# Designing a minibinder against a DUF1801 protein

The target is a DUF1801 domain-containing protein from the Terrabacteria group, possibly just one domain of it.

Target sequence: MLATDAFPATFARLRAVLAPLAPSLLVTTDGPDRFSLDAPSSSLYPDGLFCGEARVGKRYVSYHLMPVYVFPDLLDAMSPALARRMQGKSCFNFLGIDDSAVAELEALTAVGLARYRAEGLVG

Starting 63-residue minibinder: MTKKDIFKFLKRNKIPVELVDDFYEIYLYYKETGDYLEVLDSYSGKGKPVQIVAFIKFIRKNQ

Predicted structure:
């Protein structure tokens, strides 16, 4: 019960990790419980690519980062604490979130987008 | 969404068109579950990760 009381604040923090990327990407959802970004059309992928998303779920607030699915080597330097939040190959689940996890996600997200760009996957 | 739609997606994105049945099964699984994360976690076919991520965007746009 009390864990879900933190979800709006946790979502706001995860959205803030993604929001600085919005000027160079496509915002496909922007609401109180979901914020989603796509990479636009590129010559390699005319339909574009899903890039990342913050989403309020029933049990967690989730952060989805597709660059780490496409390039798993980006996870090599991940802290054990962040690794424990990971579900599957691209998702990090949170009840609440602390400054250390936010900073690590900011760095991982920046490296992820940089890798998308280096591979020609962004516009 | 039809196999014809998926065939066009594959051609546009230079993905081997012989994967059409594989991608159609991904679409059917997504349609049934509504969850692209489950699709990503359970996928073990011949599609490359980047191709699957492109397909997820395509099927979400066409919902």
């Amino acid at each position: 019960m009390l864990a879900t009381d933190a979800f709006p604040a946790t979502f706001a923090r995860l959205r803030a990790v993604l929001a600085p990327l919005a000027p160079s990407l496509l915002v496909t959802t922007d609401g109180p419980d979901r914020f989603s970004l796509d990479a636009p059309s590129s010559s390699l992928y005319p339909d574009g690519l899903f890039c990342g998303e913050a989403r309020v779920g029933k049990r967690y607030v989730s952060y989805h980062l597709m660059p780490v699915y496409v390039f798993p080597d980006l996870l090599d330097a991940m802290s054990p604490a962040l690794a424990r939040r990971m579900q599957g190959k691209s998702c990090f689940n949170f009840l609440g979130i602390d400054d250390s996890a936010v900073a690590e996600l900011e760095a991982l997200t920046a490296v992820g987008l940089a890798r998308y760009r280096a591979e020609g996957l962004v516009g | 969404m039809t196999k014809k739609d998926i065939f066009k997606f594959l051609k546009r994105n230079k993905i081997p068109v012989e994967l059409v049945d594989d991608f159609y099964e991904i679409y059917l699984y997504y349609k049934e579950t509504g969850d692209y994360l489950e699709v990503l976690d359970s996928y073990s076919g011949k599609g490359k990760p980047v191709q699957i991520v492109a397909f997820i965007k395509f099927i979400r746009k066409n919902q």

The target's site combines hydrophobic residues (L49, F50, M66, Y69, V70), acidic ones (D38, D47, E53) and a loop spanning G88 to S90. The binder meets it with helices 1, 3 and 4. Every structure and binding effect here comes from computation, and none from laboratory measurement.

Each candidate makes two swaps in the working design, the best binder so far.

## The flanks of helices 3 and 4

Binder L37 rests against target H64 and C91, while binder K61 has no lasting contact. What do L37E and K61R do?

Prediction: Affinity is lower, so the starting design stays. The glutamate keeps target C91 and hydrogen-bonds to target S90, contacts that do not explain the loss.

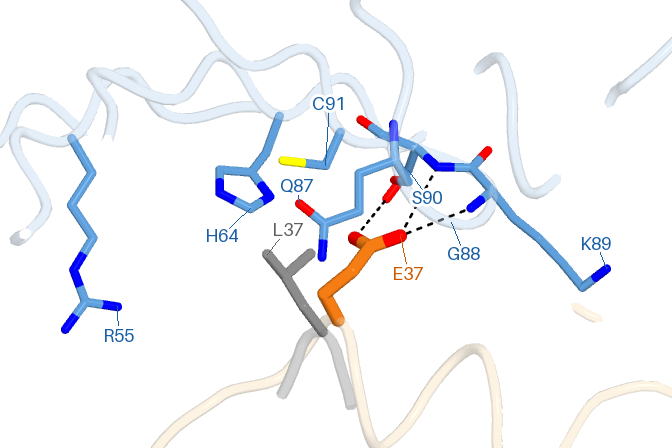
L37E near target H64, S90 and C91, with the old side chain gray, the new one orange and target residues blue. These views use one predicted model apiece and draw its polar contacts as dashes; the description keeps to bonds found in a majority of the models.

Binder Q51 and F58 only graze target Y45 and D47, respectively. How do Q51K and F58L fare?

Prediction: The pair is computed to be strongly unfavorable, with no reliable bound arrangement. Such light contacts offer little explanation, though these residues may support the binder's own fold.

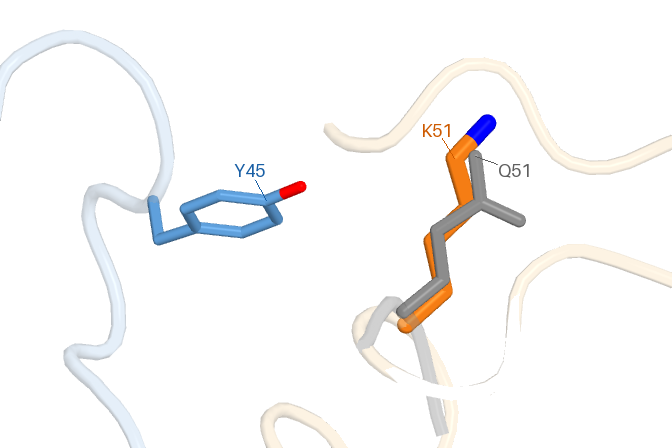
Q51K beside target Y45.

## Around target D47 and K89

Binder N13 touches target Y45 and hydrogen-bonds to target D47. Binder K57 lies along target residues 47–50 and forms a salt bridge with target D38. What follows from N13D and K57I?

Prediction: A large loss. The aspartate only brushes target Y45 and P46. The isoleucine still touches target D47, L49 and F50 but cannot form the bridge. Although binder R60 now pairs with target D38, a more negative binder probably suits this acidic patch poorly.

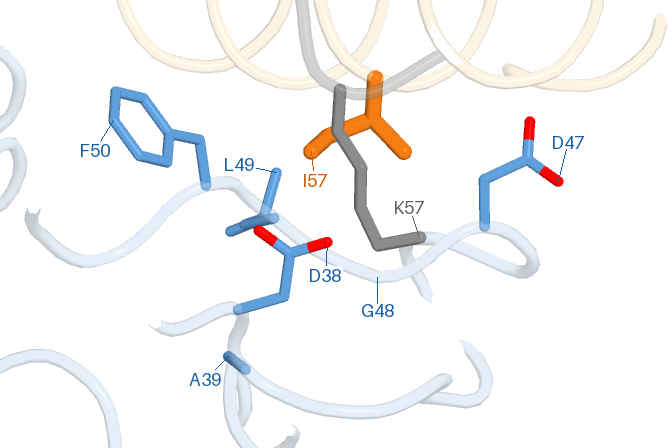
K57I among target D38, D47, L49 and F50.

What about D41E and F58V, where binder D41 skims target G88 and K89, and binder F58 skims target D47?

Prediction: Computed affinity is lower. The glutamate hydrogen-bonds to the target K89 backbone and the valine settles against target D47, which binder F9 leaves. The cause is unclear, but added contacts do not guarantee a gain.

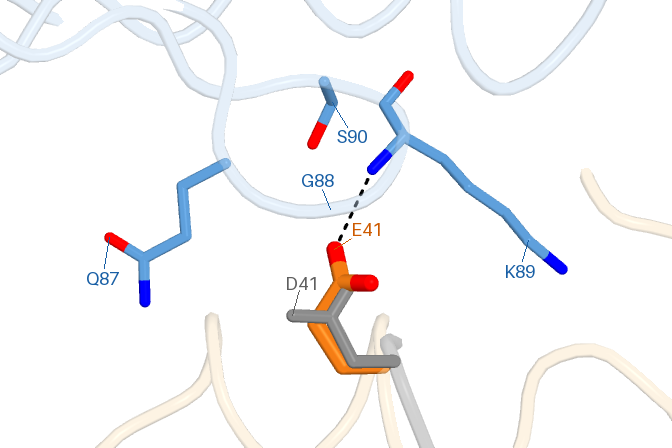
D41E beside target G88 and K89.

Binder P49 sits against target Y69, and binder K57 pairs with target D38. Where do P49F and K57Q lead?

Prediction: Affinity is much lower. The phenylalanine adds contact with target V70, the glutamine offers target D38 only a neutral hydrogen bond, and binder F9 and N13 let go of target D47. The missing charge may outweigh the extra packing.

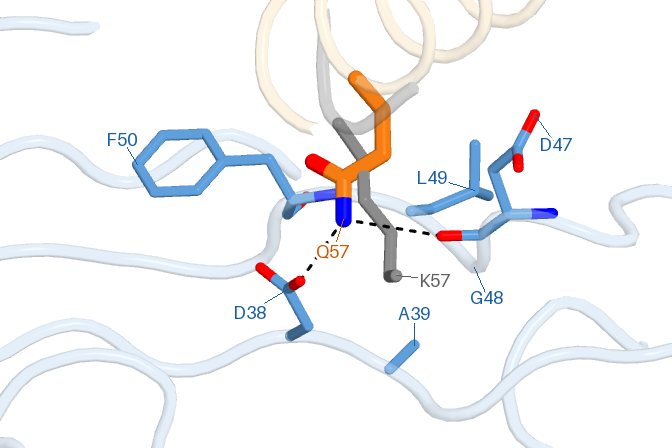
K57Q near target D38, D47 and F50.

Binder V50 nestles among target Y45, L49, V70 and L121. What if V50P accompanies D41E, at the edge of target G88 and K89?

Prediction: A large loss, with no dependable model of the complex. Proline lacks a backbone NH and may distort helix 4 where it meets the hydrophobic patch.

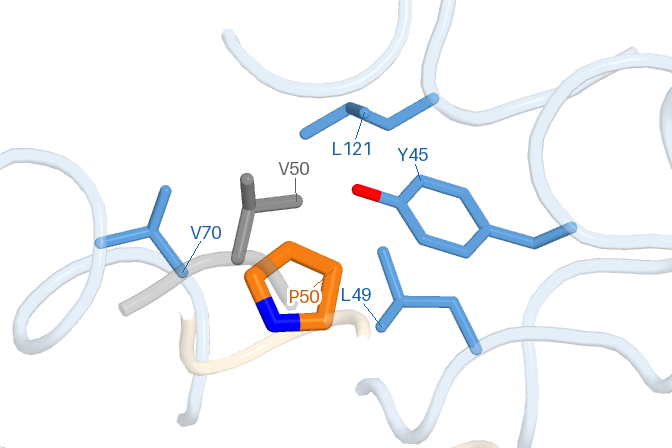
V50P among target Y45, L49, V70 and L121.

Binder L37 still contacts target H64 and C91, and binder G45 has no regular target partner. How does L37E fare with G45K?

Prediction: Affinity is higher, and both swaps enter the working design. The glutamate hydrogen-bonds to target S90 and the target K89 backbone, while binder Y36 gains a hydrogen bond to target H64. Since L37E loses alongside K61R, the accompanying swap matters. The new lysine makes no lasting target contact, but may stabilize helix 3 better than flexible glycine.

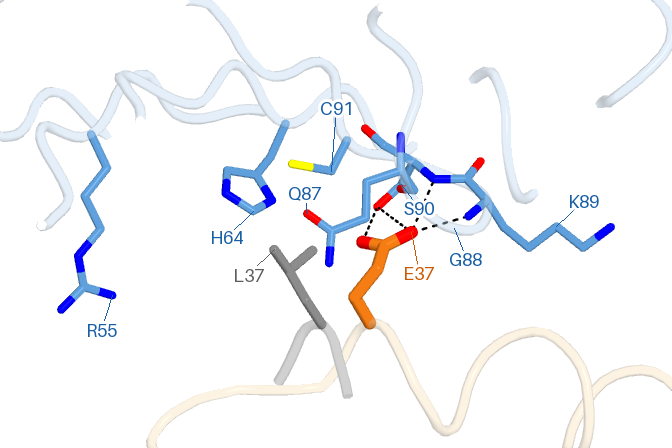
L37E near target H64, K89, S90 and C91.

In this working design, binder R12 forms a salt bridge with target D47, and binder D41 forms one with target K89. What comes of R12N and D41N?

Prediction: The swaps are computed to be highly unfavorable. Both asparagines scarcely reach the target, suggesting that at least one of the charge pairs matters.

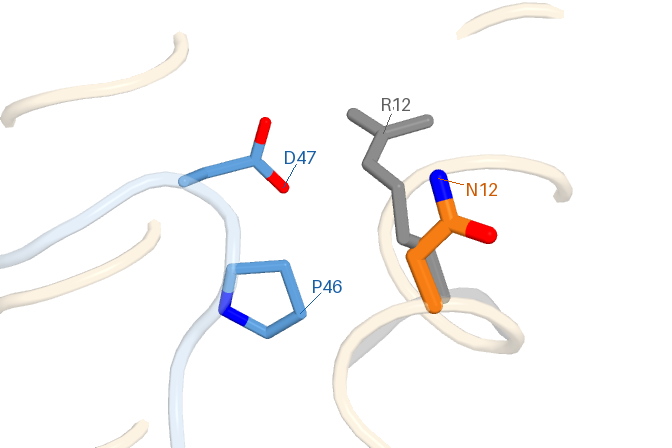
R12N beside target P46 and D47.

## The hydrophobic patch and its rim

Binder L40 touches target Y69 and K89, while binder V53 sits among target L49, F50, M66, Y69 and V70. What happens with L40T and V53K?

Prediction: Affinity is far lower, and the binder cannot be placed with confidence. Burying a charge among hydrophobic residues is probably costly, and threonine offers less nonpolar surface than leucine.

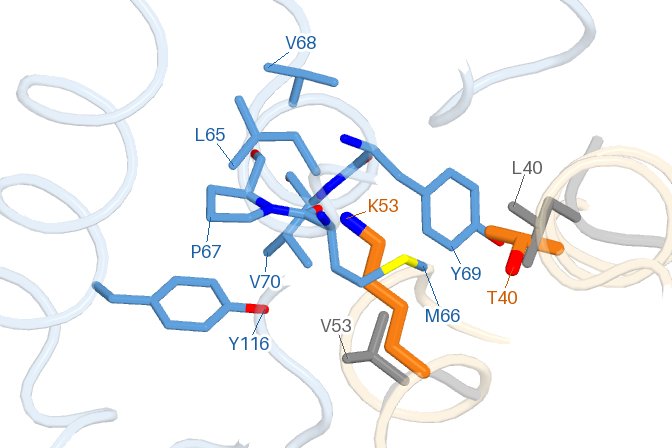
V53K and L40T laid onto the earlier design's pose, near target M66, Y69 and V70.

Binder G47 lies in a loop without steady target contact, and binder Q51 brushes target Y45. What do G47A and Q51Y bring?

Prediction: A gain, and both are carried forward. The alanine has no steady partner, and the tyrosine only grazes target Y45. Elsewhere, binder N13 adds a hydrogen bond to the target D47 backbone and binder Y36 one to target E53, while binder E37 loses its bond to target K89. The benefit may be indirect, perhaps through a stiffer loop.

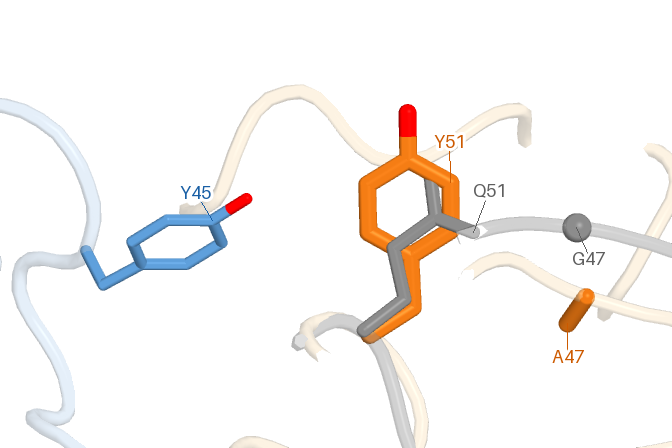
Q51Y and G47A, shown with target Y45.

Binder P49 leans on target Y69, and binder A54 lightly touches target Y45, G48 and L49. How are P49D and A54L received?

Prediction: They are computed to be very unfavorable, yielding no trustworthy complex. Aspartate may be too polar beside the aromatic ring, or leucine too bulky for the gap.

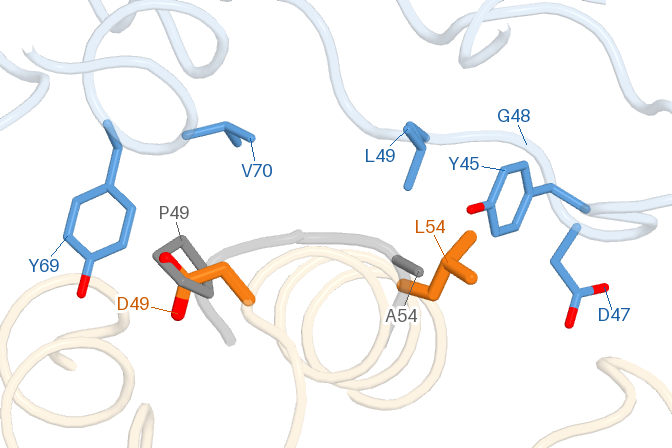
A54L and P49D near target Y45, L49 and Y69.

Binder E37 now hydrogen-bonds to target H64 and S90, and binder L40 lies against target M66 and Y69. What is the effect of E37Q and L40Y?

Prediction: A large loss. The glutamine trades both bonds for one to the target Q87 backbone. The tyrosine keeps leucine's partners and reaches target S90, but binder S44 leaves target K89. The bigger ring may shift helix 3, or the glutamate's bonds may be missed.

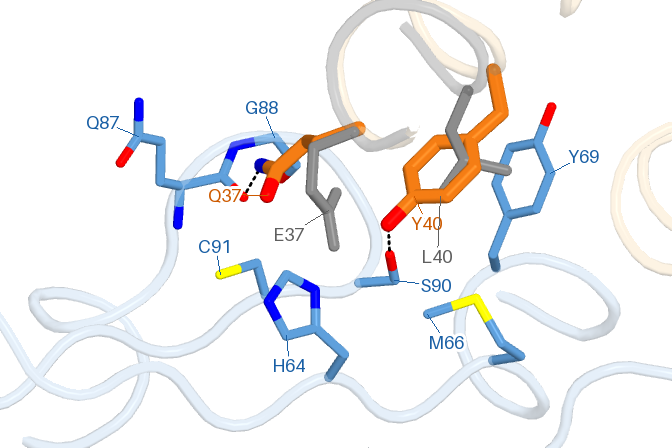
E37Q and L40Y among target H64, M66, Y69 and S90.

## The acidic residues and their neighbors

Binder R60 touches target F50, hydrogen-bonds to target S36 and pairs with target E53. What if R60G comes with L40K, replacing the leucine on target M66 and Y69?

Prediction: Computed affinity is much lower. The lysine retains both neighbors and hydrogen-bonds to target S90, but the glycine keeps none of arginine's contacts. Those lost contacts, a floppier helix and a charge on a nonpolar surface could each contribute.

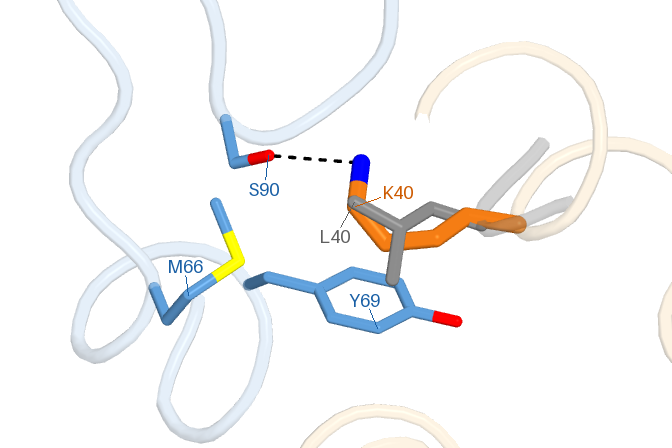
L40K near target M66, Y69 and S90.

Binder S44 touches target Y69 and K89, and binder K57 still bridges to target D38. How do S44A and K57E turn out?

Prediction: The loss is large. The alanine gives up target Y69, and the glutamate puts a negative charge near target D38, probably repelling it. Every candidate replacing binder K57 fares far worse, which points to this lysine, although it never changes alone.

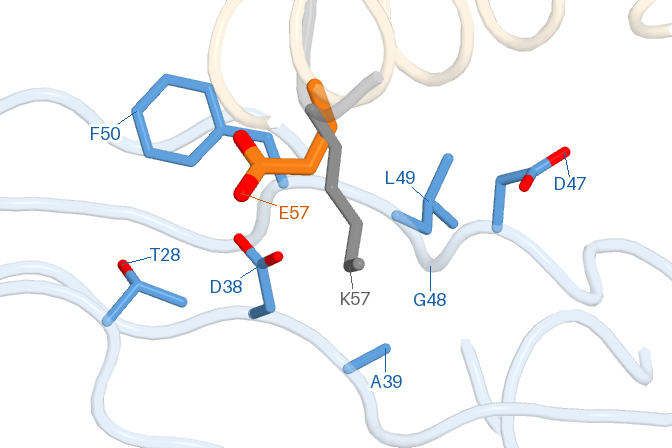
K57E near target D38, D47 and F50.

Binder F9 rests on target D47, and binder V53 occupies the middle of the hydrophobic patch. What should we expect from F9Y and V53R?

Prediction: Affinity is far lower, with no convincing bound position. As with V53K, a long, charged side chain probably fits this nonpolar space badly, though F9Y may contribute.

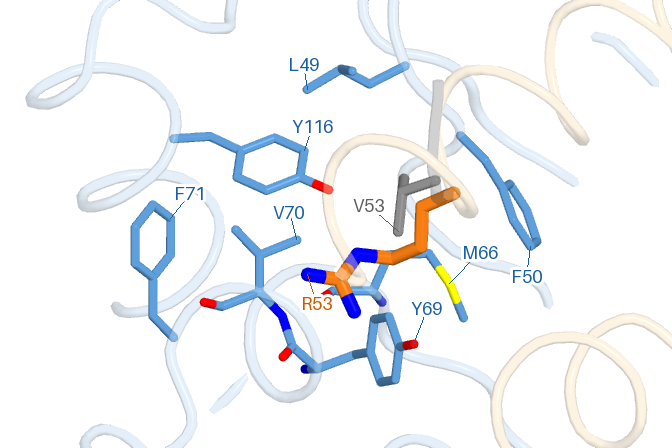
V53R laid onto the earlier design's pose, among target L49, F50, M66, Y69 and V70.

Binder N13 hydrogen-bonds to the side chain and backbone of target D47, while binder D41 only skims target G88 and K89. What results from N13F and D41L?

Prediction: This candidate is computed to be strongly unfavorable, and its placement is uncertain. Phenylalanine cannot supply asparagine's hydrogen bonds, and leucine may be left exposed to water.

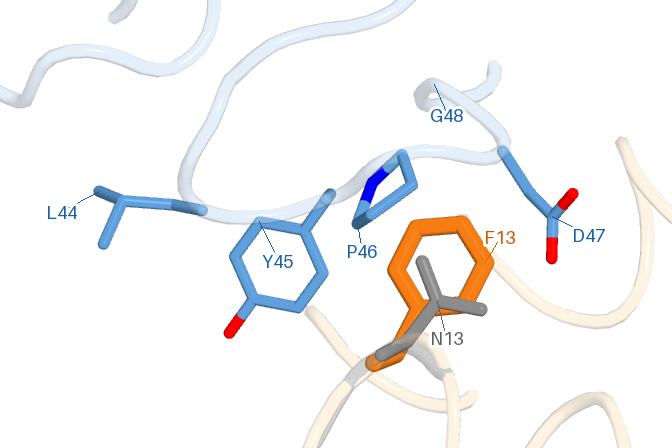
N13F laid onto the earlier design's pose, near target Y45, P46 and D47.

## The whole interface

The best design carries L37E, G45K, G47A and Q51Y. Its predicted affinity is much higher than the starting design's, and its interface is modelled with confidence.

Final sequence: MTKKDIFKFLKRNKIPVELVDDFYEIYLYYKETGDYEEVLDSYSKKAKPVYIVAFIKFIRKNQ

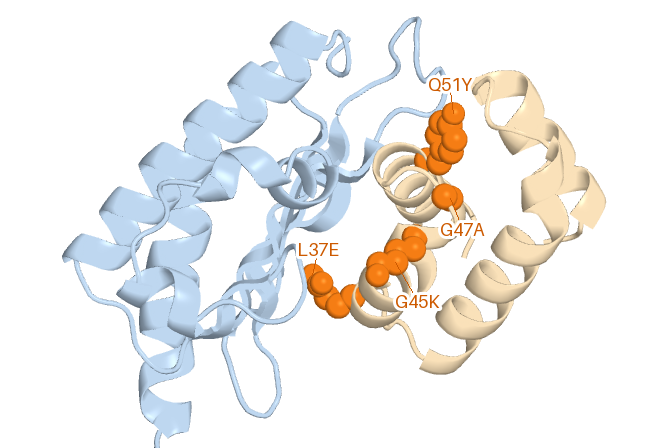
The final complex, with the target pale blue, the binder pale orange and side chains that differ from the start as orange spheres.

What does this target want? Because the swaps come in pairs, single-position lessons remain inferences. The predictions favor nonpolar side chains of modest size at binder L40, P49, V50 and V53, covering the hydrophobic patch. Around them, they favor positive charges at binder R12, K57 and R60, facing target D47, D38 and E53 respectively. Hydrogen bonds complete the interface: binder N13 to target D47, binder Y36 to target E53 and H64, and binder E37 (alongside binder K45) to target H64 and S90.

The predictions disfavor charging the hydrophobic center, placing proline at binder position 50, and removing the partners of the target's acidic residues. They favor keeping that core while adjusting its surroundings, where both predicted gains include replacing a glycine that has no steady target contact.